Student: The target is a bacterial RelE/ParE family toxin: MIISFKHKGLQAFFETGSTAGIQPKHAQKLHLLLTTLNMVSDVAEMDMPGWNLHPLKGDLSGHWSVKVNANWRLTFKFENGDAEIVNYQDYH

The starting nanobody is: EVQLVESGGGLVQPGRSLTLSCAASGFTVSTRQMGWYRQAPGKQRELVAAIGRTLASYADSVKGRFTISRDNAKNSIYLQMNSLRPEDTALYYCAAYLKSERKAYWGQGTQVTVSS

In silico complex, binder last:
Amino acid sequence: MIISFKHKGLQAFFETGSTAGIQPKHAQKLHLLLTTLNMVSDVAEMDMPGWNLHPLKGDLSGHWSVKVNANWRLTFKFENGDAEIVNYQDYH
Amino acid sequence: EVQLVESGGGLVQPGRSLTLSCAASGFTVSTRQMGWYRQAPGKQRELVAAIGRTLASYADSVKGRFTISRDNAKNSIYLQMNSLRPEDTALYYCAAYLKSERKAYWGQGTQVTVSS
């Protein structure tokens, strides 16, 4: 399950459906990604076509990335069946 | 006691349609985060369609063919599956996330088999 967020606007979107703190054009993709992330027990279940699930390295060991679109990513730490520090950011 | 009971699965030919139903008890479906998942043998479980407070979203593999809906009067959600393909063959599950409990609930699943 998702147990914490780094991004407050994303947290509000997940908890209330408000798009005020995210880009509204990402709302459907973020809804799909967050709904899946909240329900998985193994991070490998996030490995869907087009999501580009991959682990992060170094100081972000234990963190993962999935694709929101060409430029934007959903990132999170995954440990013991829980997702934490869930973030949503422009990847350049 | 929270329960989700799926129905409406079966054997159908390619190109045909089915409607899956999920009857909920122990909570009201209005505004809840709910969804339809599927799992084929040897594959991971996949979220196919999700419905939240105001938004519905779909996996790319089913966009334009599947529609999720909610009926508050019957305390149920539905999955309308059109233009079915053999690759849609799977066990389909209804699931709900109850935010106040921070807990997910799963149904037992209903089998859909698409074969000529």

Where do they meet?

Tutor: Mostly along the target's helices. Numbering each chain sequentially, the binder's CDR2 loop lies against target Phe13, Ala27, Gln28 and His31, while its framework and CDR3 cover target Leu32, Thr35, Asn38 and Met39. All structures and outcomes here are computed predictions, untested by experiment.

Student: What does editing binder tyrosine 97 to valine do?

Tutor: The ranking holds, and the starting design remains the incumbent, our best so far. This CDR3 residue trades contact with target Asn38 for Met39, so its ring seems dispensable.

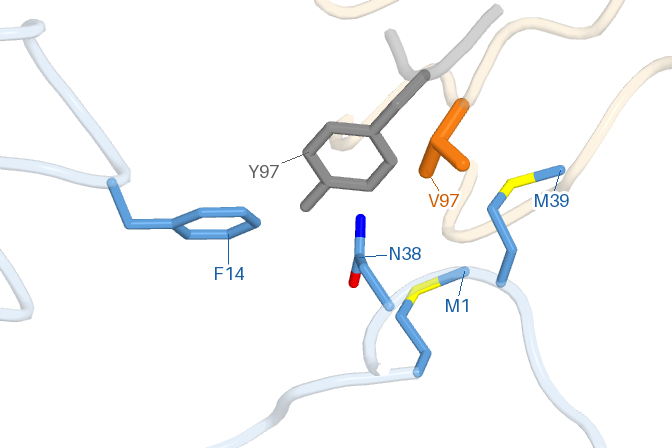
Tyrosine 97 (old, gray) to valine (new, orange), with target Asn38 and Met39 in blue. Here and below, any dashes link polar atoms that lie close in one sampled model; the description keeps to bonds found in a majority of the models.

Student: Isoleucine 51 to leucine, with leucine 55 to histidine?

Tutor: The design ranks far lower and cannot be placed reliably on the target. Binder Ile51 only grazes target His31, whereas Leu55 nestles among target Phe13, Ala27, Gln28 and His31. A polar ring may suit that patch poorly, though either edit could be responsible.

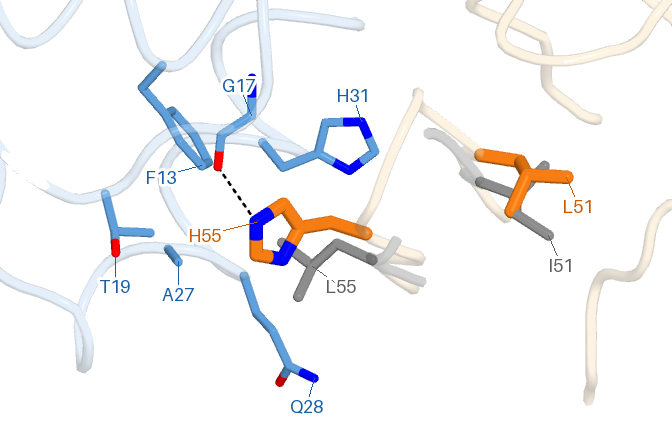
Isoleucine 51 to leucine and leucine 55 to histidine, near target Phe13 and His31.

Student: Tyrosine 97 to histidine, with alanine 104 to methionine?

Tutor: This also ranks far lower. The original residues touch target Asn38 and Met39 respectively, but without a dependable new pose, the cause is unclear.

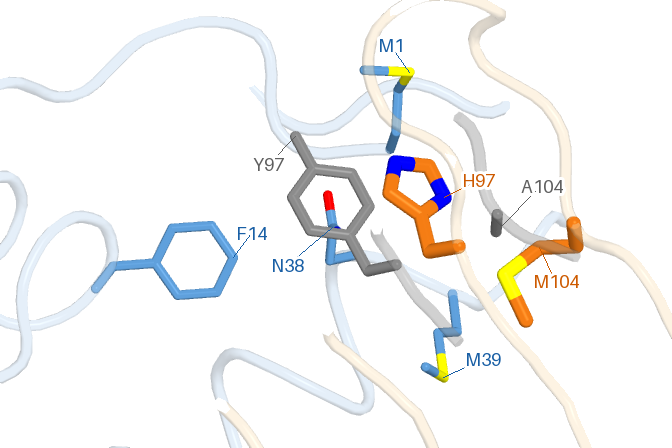
Tyrosine 97 to histidine and alanine 104 to methionine, near target Asn38 and Met39.

Student: And tyrosine 97 to phenylalanine?

Tutor: Predicted binding is essentially unchanged, so the incumbent stays. Without its hydroxyl, the ring meets target Met1 instead of Asn38, apparently an even exchange.

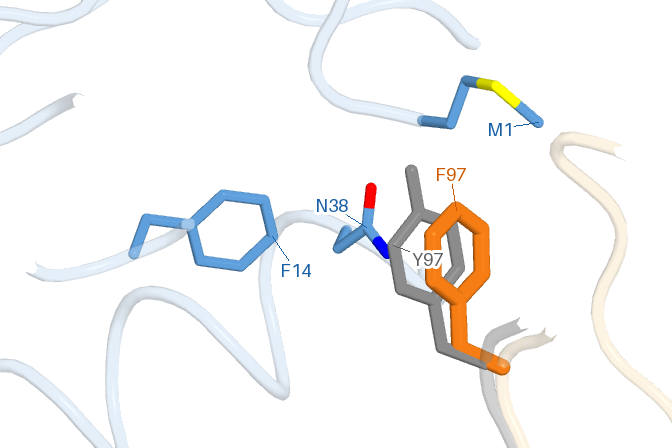
Tyrosine 97 to phenylalanine, near target Met1 and Asn38.

Student: Alanine 56 to methionine, with alanine 104 to asparagine?

Tutor: The modelled interface improves, and both edits enter the incumbent. Binder residue 56 keeps its backbone hydrogen bond to target Gln28. Binder Asn104 still touches target Met39 and adds a hydrogen bond to the backbone of Asn38. That may help, but neither edit is isolated.

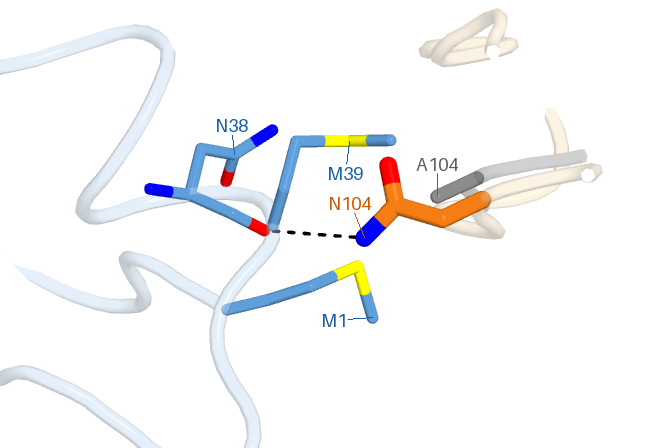
Alanine 104 to asparagine, near target Asn38 and Met39.

Student: Tyrosine 58 to tryptophan, with arginine 102 to leucine?

Tutor: The modelled interface deteriorates sharply. Both positions only skim the target before and after. Elsewhere, binder Lys99 gains a salt bridge to target Glu15, while contacts with target Asp47 and Gln28 disappear. These changes hardly explain so large a drop.

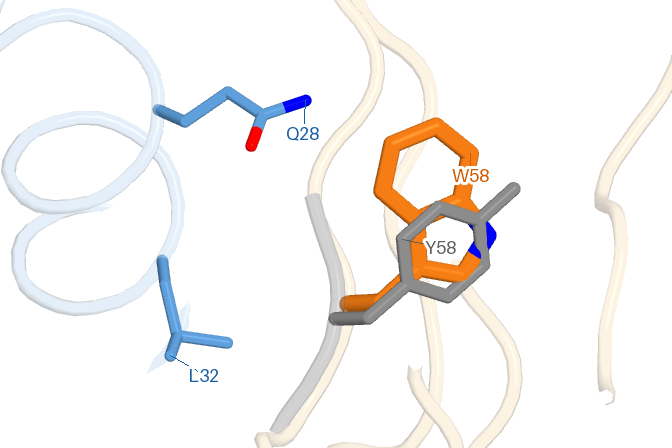
Tyrosine 58 to tryptophan, near target Gln28 and Leu32.

Student: Methionine 56 to threonine, with lysine 99 to phenylalanine?

Tutor: This is predicted to bind more weakly. The backbone bond to target Gln28 survives, and the new CDR3 ring rests against target Phe14 and Glu15, where lysine scarcely reaches Glu15. Contacts with target Asp47 and Gln28 are again lost elsewhere, perhaps outweighing the added packing.

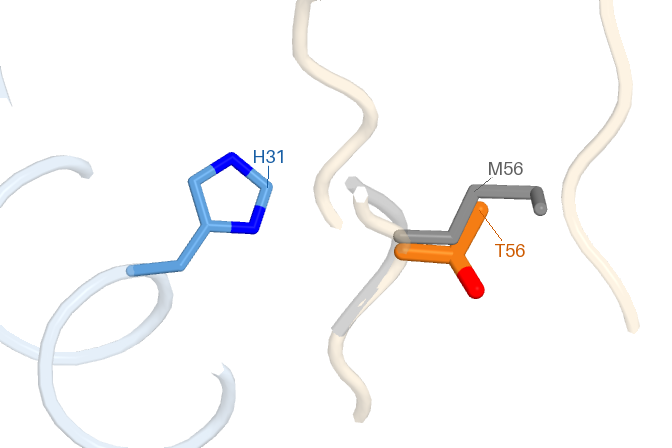
Methionine 56 to threonine, near target His31.

Student: Glutamine 33 to glutamate, with methionine 56 to threonine?

Tutor: The pair ranks higher and becomes the incumbent. Binder residue 33, in CDR1, hydrogen-bonds to target His31 before and after, but a charged carboxylate may be the stronger partner. Binder Thr56 retains its backbone bond, and Lys99 gains a hydrogen bond to the backbone of target Glu15.

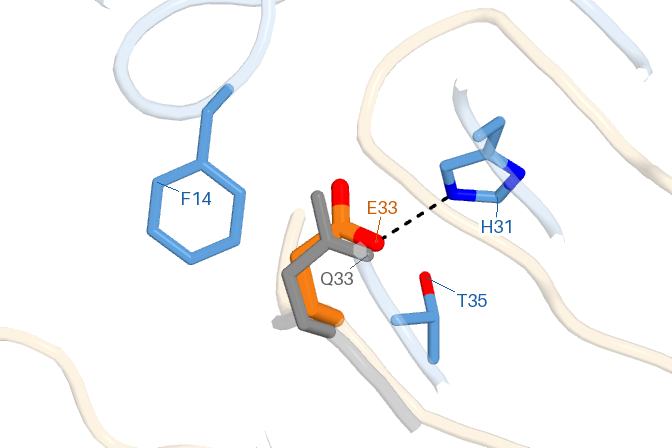
Glutamine 33 to glutamate, near target Phe14, His31 and Thr35.

Student: What about lysine 99 to phenylalanine alone?

Tutor: The modelled interface deteriorates. Phenylalanine still touches target Glu15, but its side chain cannot donate a hydrogen bond, and losing the bond to that backbone plausibly explains the decline.

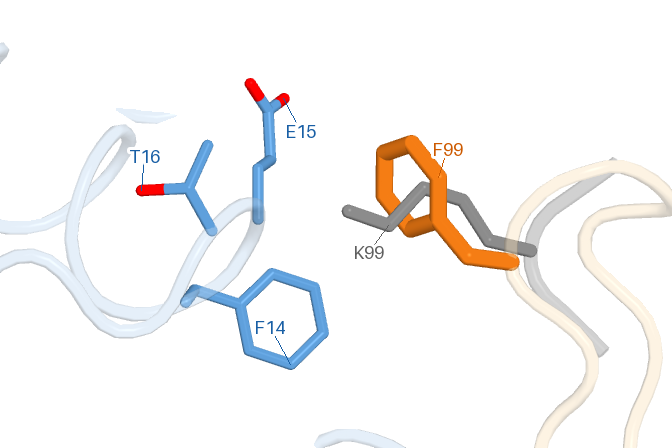
Lysine 99 to phenylalanine, near target Phe14 and Glu15.

Student: Threonine 56 to alanine, with asparagine 104 to alanine?

Tutor: It ranks about level, leaving the incumbent in place. The bond to target Asn38 goes, while contacts with Gln28 and Met39 persist. This variant differs from the start only by binder Glu33, which suggests that glutamate carries much of the gain so far.

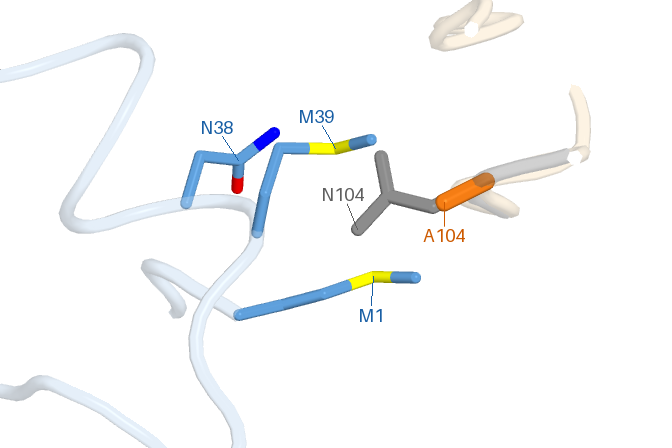
Asparagine 104 to alanine, near target Asn38 and Met39.

Student: Alanine 59 to leucine, with tyrosine 97 to tryptophan?

Tutor: Predicted binding is far weaker. Binder residue 59 goes from brushing target Leu32 to touching Met48, and the larger ring at 97 leaves target Met1 and Asn38 for Thr35 and Met39. Binder Lys99 loses hold of target Glu15, so the added bulk may displace CDR3.

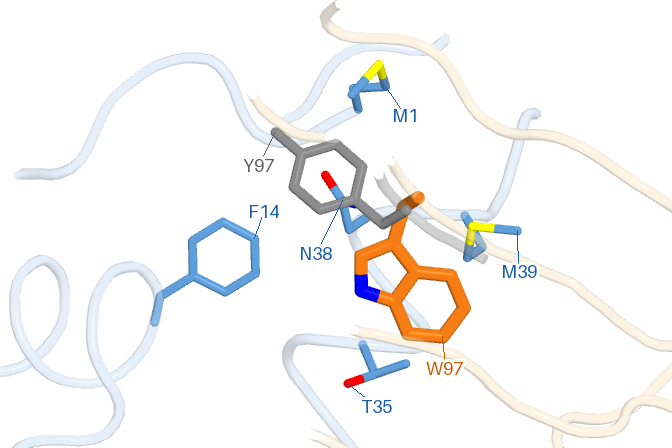
Tyrosine 97 to tryptophan, near target Thr35, Asn38 and Met39.

Student: Glutamate 33 to tyrosine, with glycine 52 to aspartate?

Tutor: The design ranks lower, and the pose shifts. Binder Asp52 takes over the bond to target His31, which glycine only grazes, while Tyr33 lies against target Leu32, Thr35, Thr36 and Met39. Binder Tyr37 and Glu46 lose their framework contacts, possibly the cost of that rearrangement.

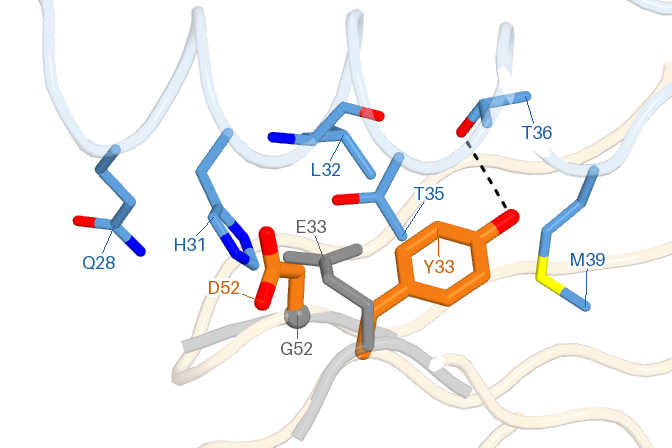
Glutamate 33 to tyrosine and glycine 52 to aspartate, near target His31 and Thr36, with the old binder overlaid on the new pose.

Student: Glutamate 33 to glutamine, with leucine 55 to histidine?

Tutor: The modelled interface deteriorates greatly. Binder residue 33 leaves target His31 for the backbone of Phe14, and binder residue 55 keeps target Phe13 and His31 but loses Ala27. Both steps containing this histidine fare badly, although neither tests it alone.

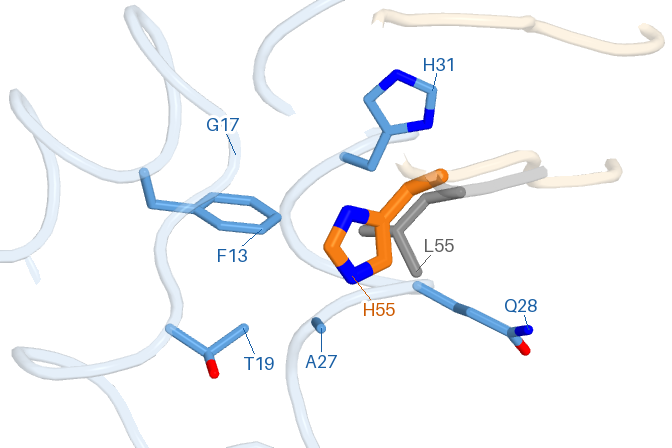
Leucine 55 to histidine, near target Phe13, Ala27 and His31.

Student: And leucine 55 to isoleucine?

Tutor: This is predicted to bind more tightly and becomes the incumbent. Isoleucine keeps target Phe13, Ala27 and His31 and adds Gln28, although binder Thr56 loses its bond there. Similarly hydrophobic but branched nearer the backbone, it probably fits the patch better.

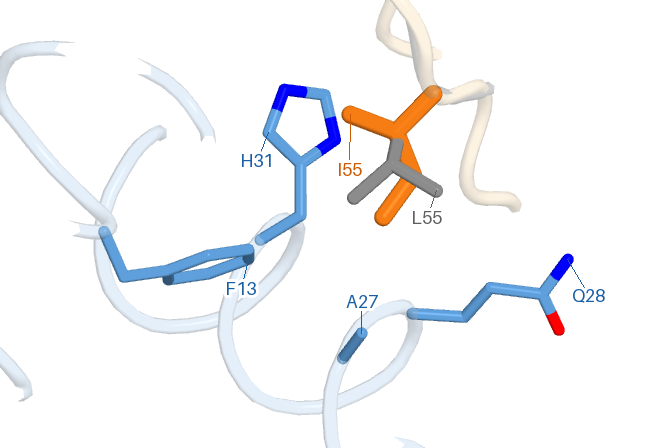
Leucine 55 to isoleucine, near target Phe13, Ala27, Gln28 and His31.

Student: Glutamate 33 to glutamine, with asparagine 104 to alanine?

Tutor: That ranks far lower. The edited positions lose their hydrogen bonds to target His31 and Asn38, and binder Lys99 loses its bond to target Glu15. Since alanine at 104 is tolerated in an earlier step, removing glutamate is the likelier cause.

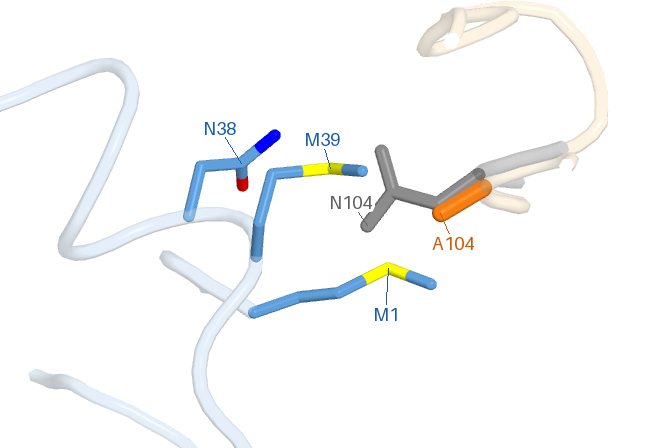
Asparagine 104 to alanine, near target Met1, Asn38 and Met39.

Student: Lysine 99 to phenylalanine, with asparagine 104 to alanine?

Tutor: The ranking barely moves, and the incumbent stands. Bonds to the backbones of target Glu15 and Asn38 vanish, but the ring touches Phe14 as well as Glu15. That might compensate, yet similar packing accompanies an earlier decline, so the contacts leave this unresolved.

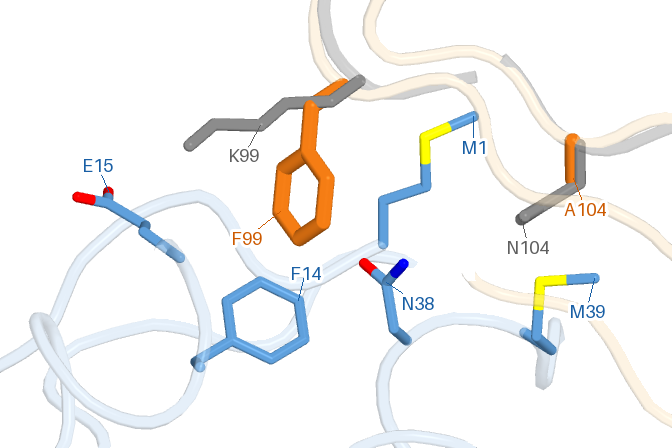
Lysine 99 to phenylalanine and asparagine 104 to alanine, near target Phe14, Glu15 and Asn38.

Student: Alanine 50 to glycine, with serine 57 to glycine?

Tutor: The design is predicted to bind far more weakly. CDR2 gives up alanine's contact with target Thr35, serine's packing against Gln28, His31 and Leu32, and its hydrogen bond to His31. Two glycines may also loosen the loop.

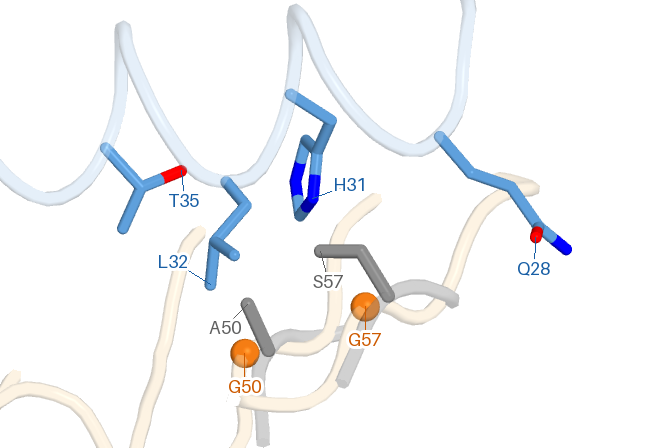
Alanine 50 and serine 57 to glycine, near target His31 and Thr35.

Student: Which design is best overall?

Tutor: The incumbent, which ranks far higher than the start and has a confidently predicted interface: EVQLVESGGGLVQPGRSLTLSCAASGFTVSTREMGWYRQAPGKQRELVAAIGRTITSYADSVKGRFTISRDNAKNSIYLQMNSLRPEDTALYYCAAYLKSERKNYWGQGTQVTVSS

It carries the new residues Glu33, Ile55, Thr56 and Asn104.

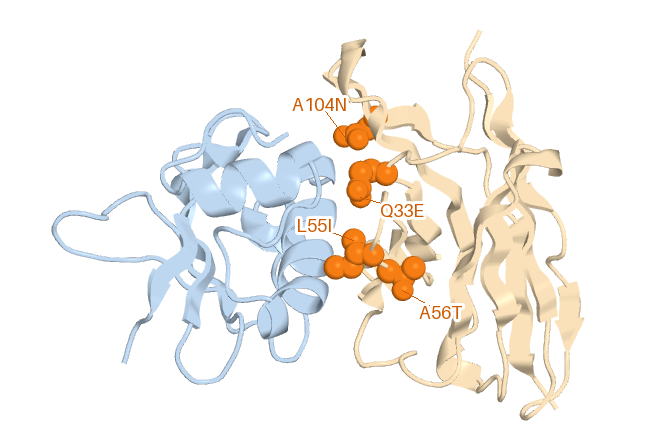
The final complex, with the target pale blue, the binder pale orange and side chains differing from the start as orange spheres.

Student: So what does this target want from a binder?

Tutor: The predictions favor surrounding target His31, with binder glutamate 33 and serine 57 as hydrogen-bond partners and hydrophobic isoleucine 55 alongside. Binder Leu47 and Ala50 cover target Thr35, while binder Tyr37 and Trp106 cover target Met39. In CDR3, lysine is the safer choice at 99, asparagine or alanine serves at 104, and tyrosine, phenylalanine or valine at 97. Judging from paired edits, the predictions disfavor removing the binder's charge at 33, histidine at 55, glycines at 50 and 57, and extra bulk at 58, 59 or 97.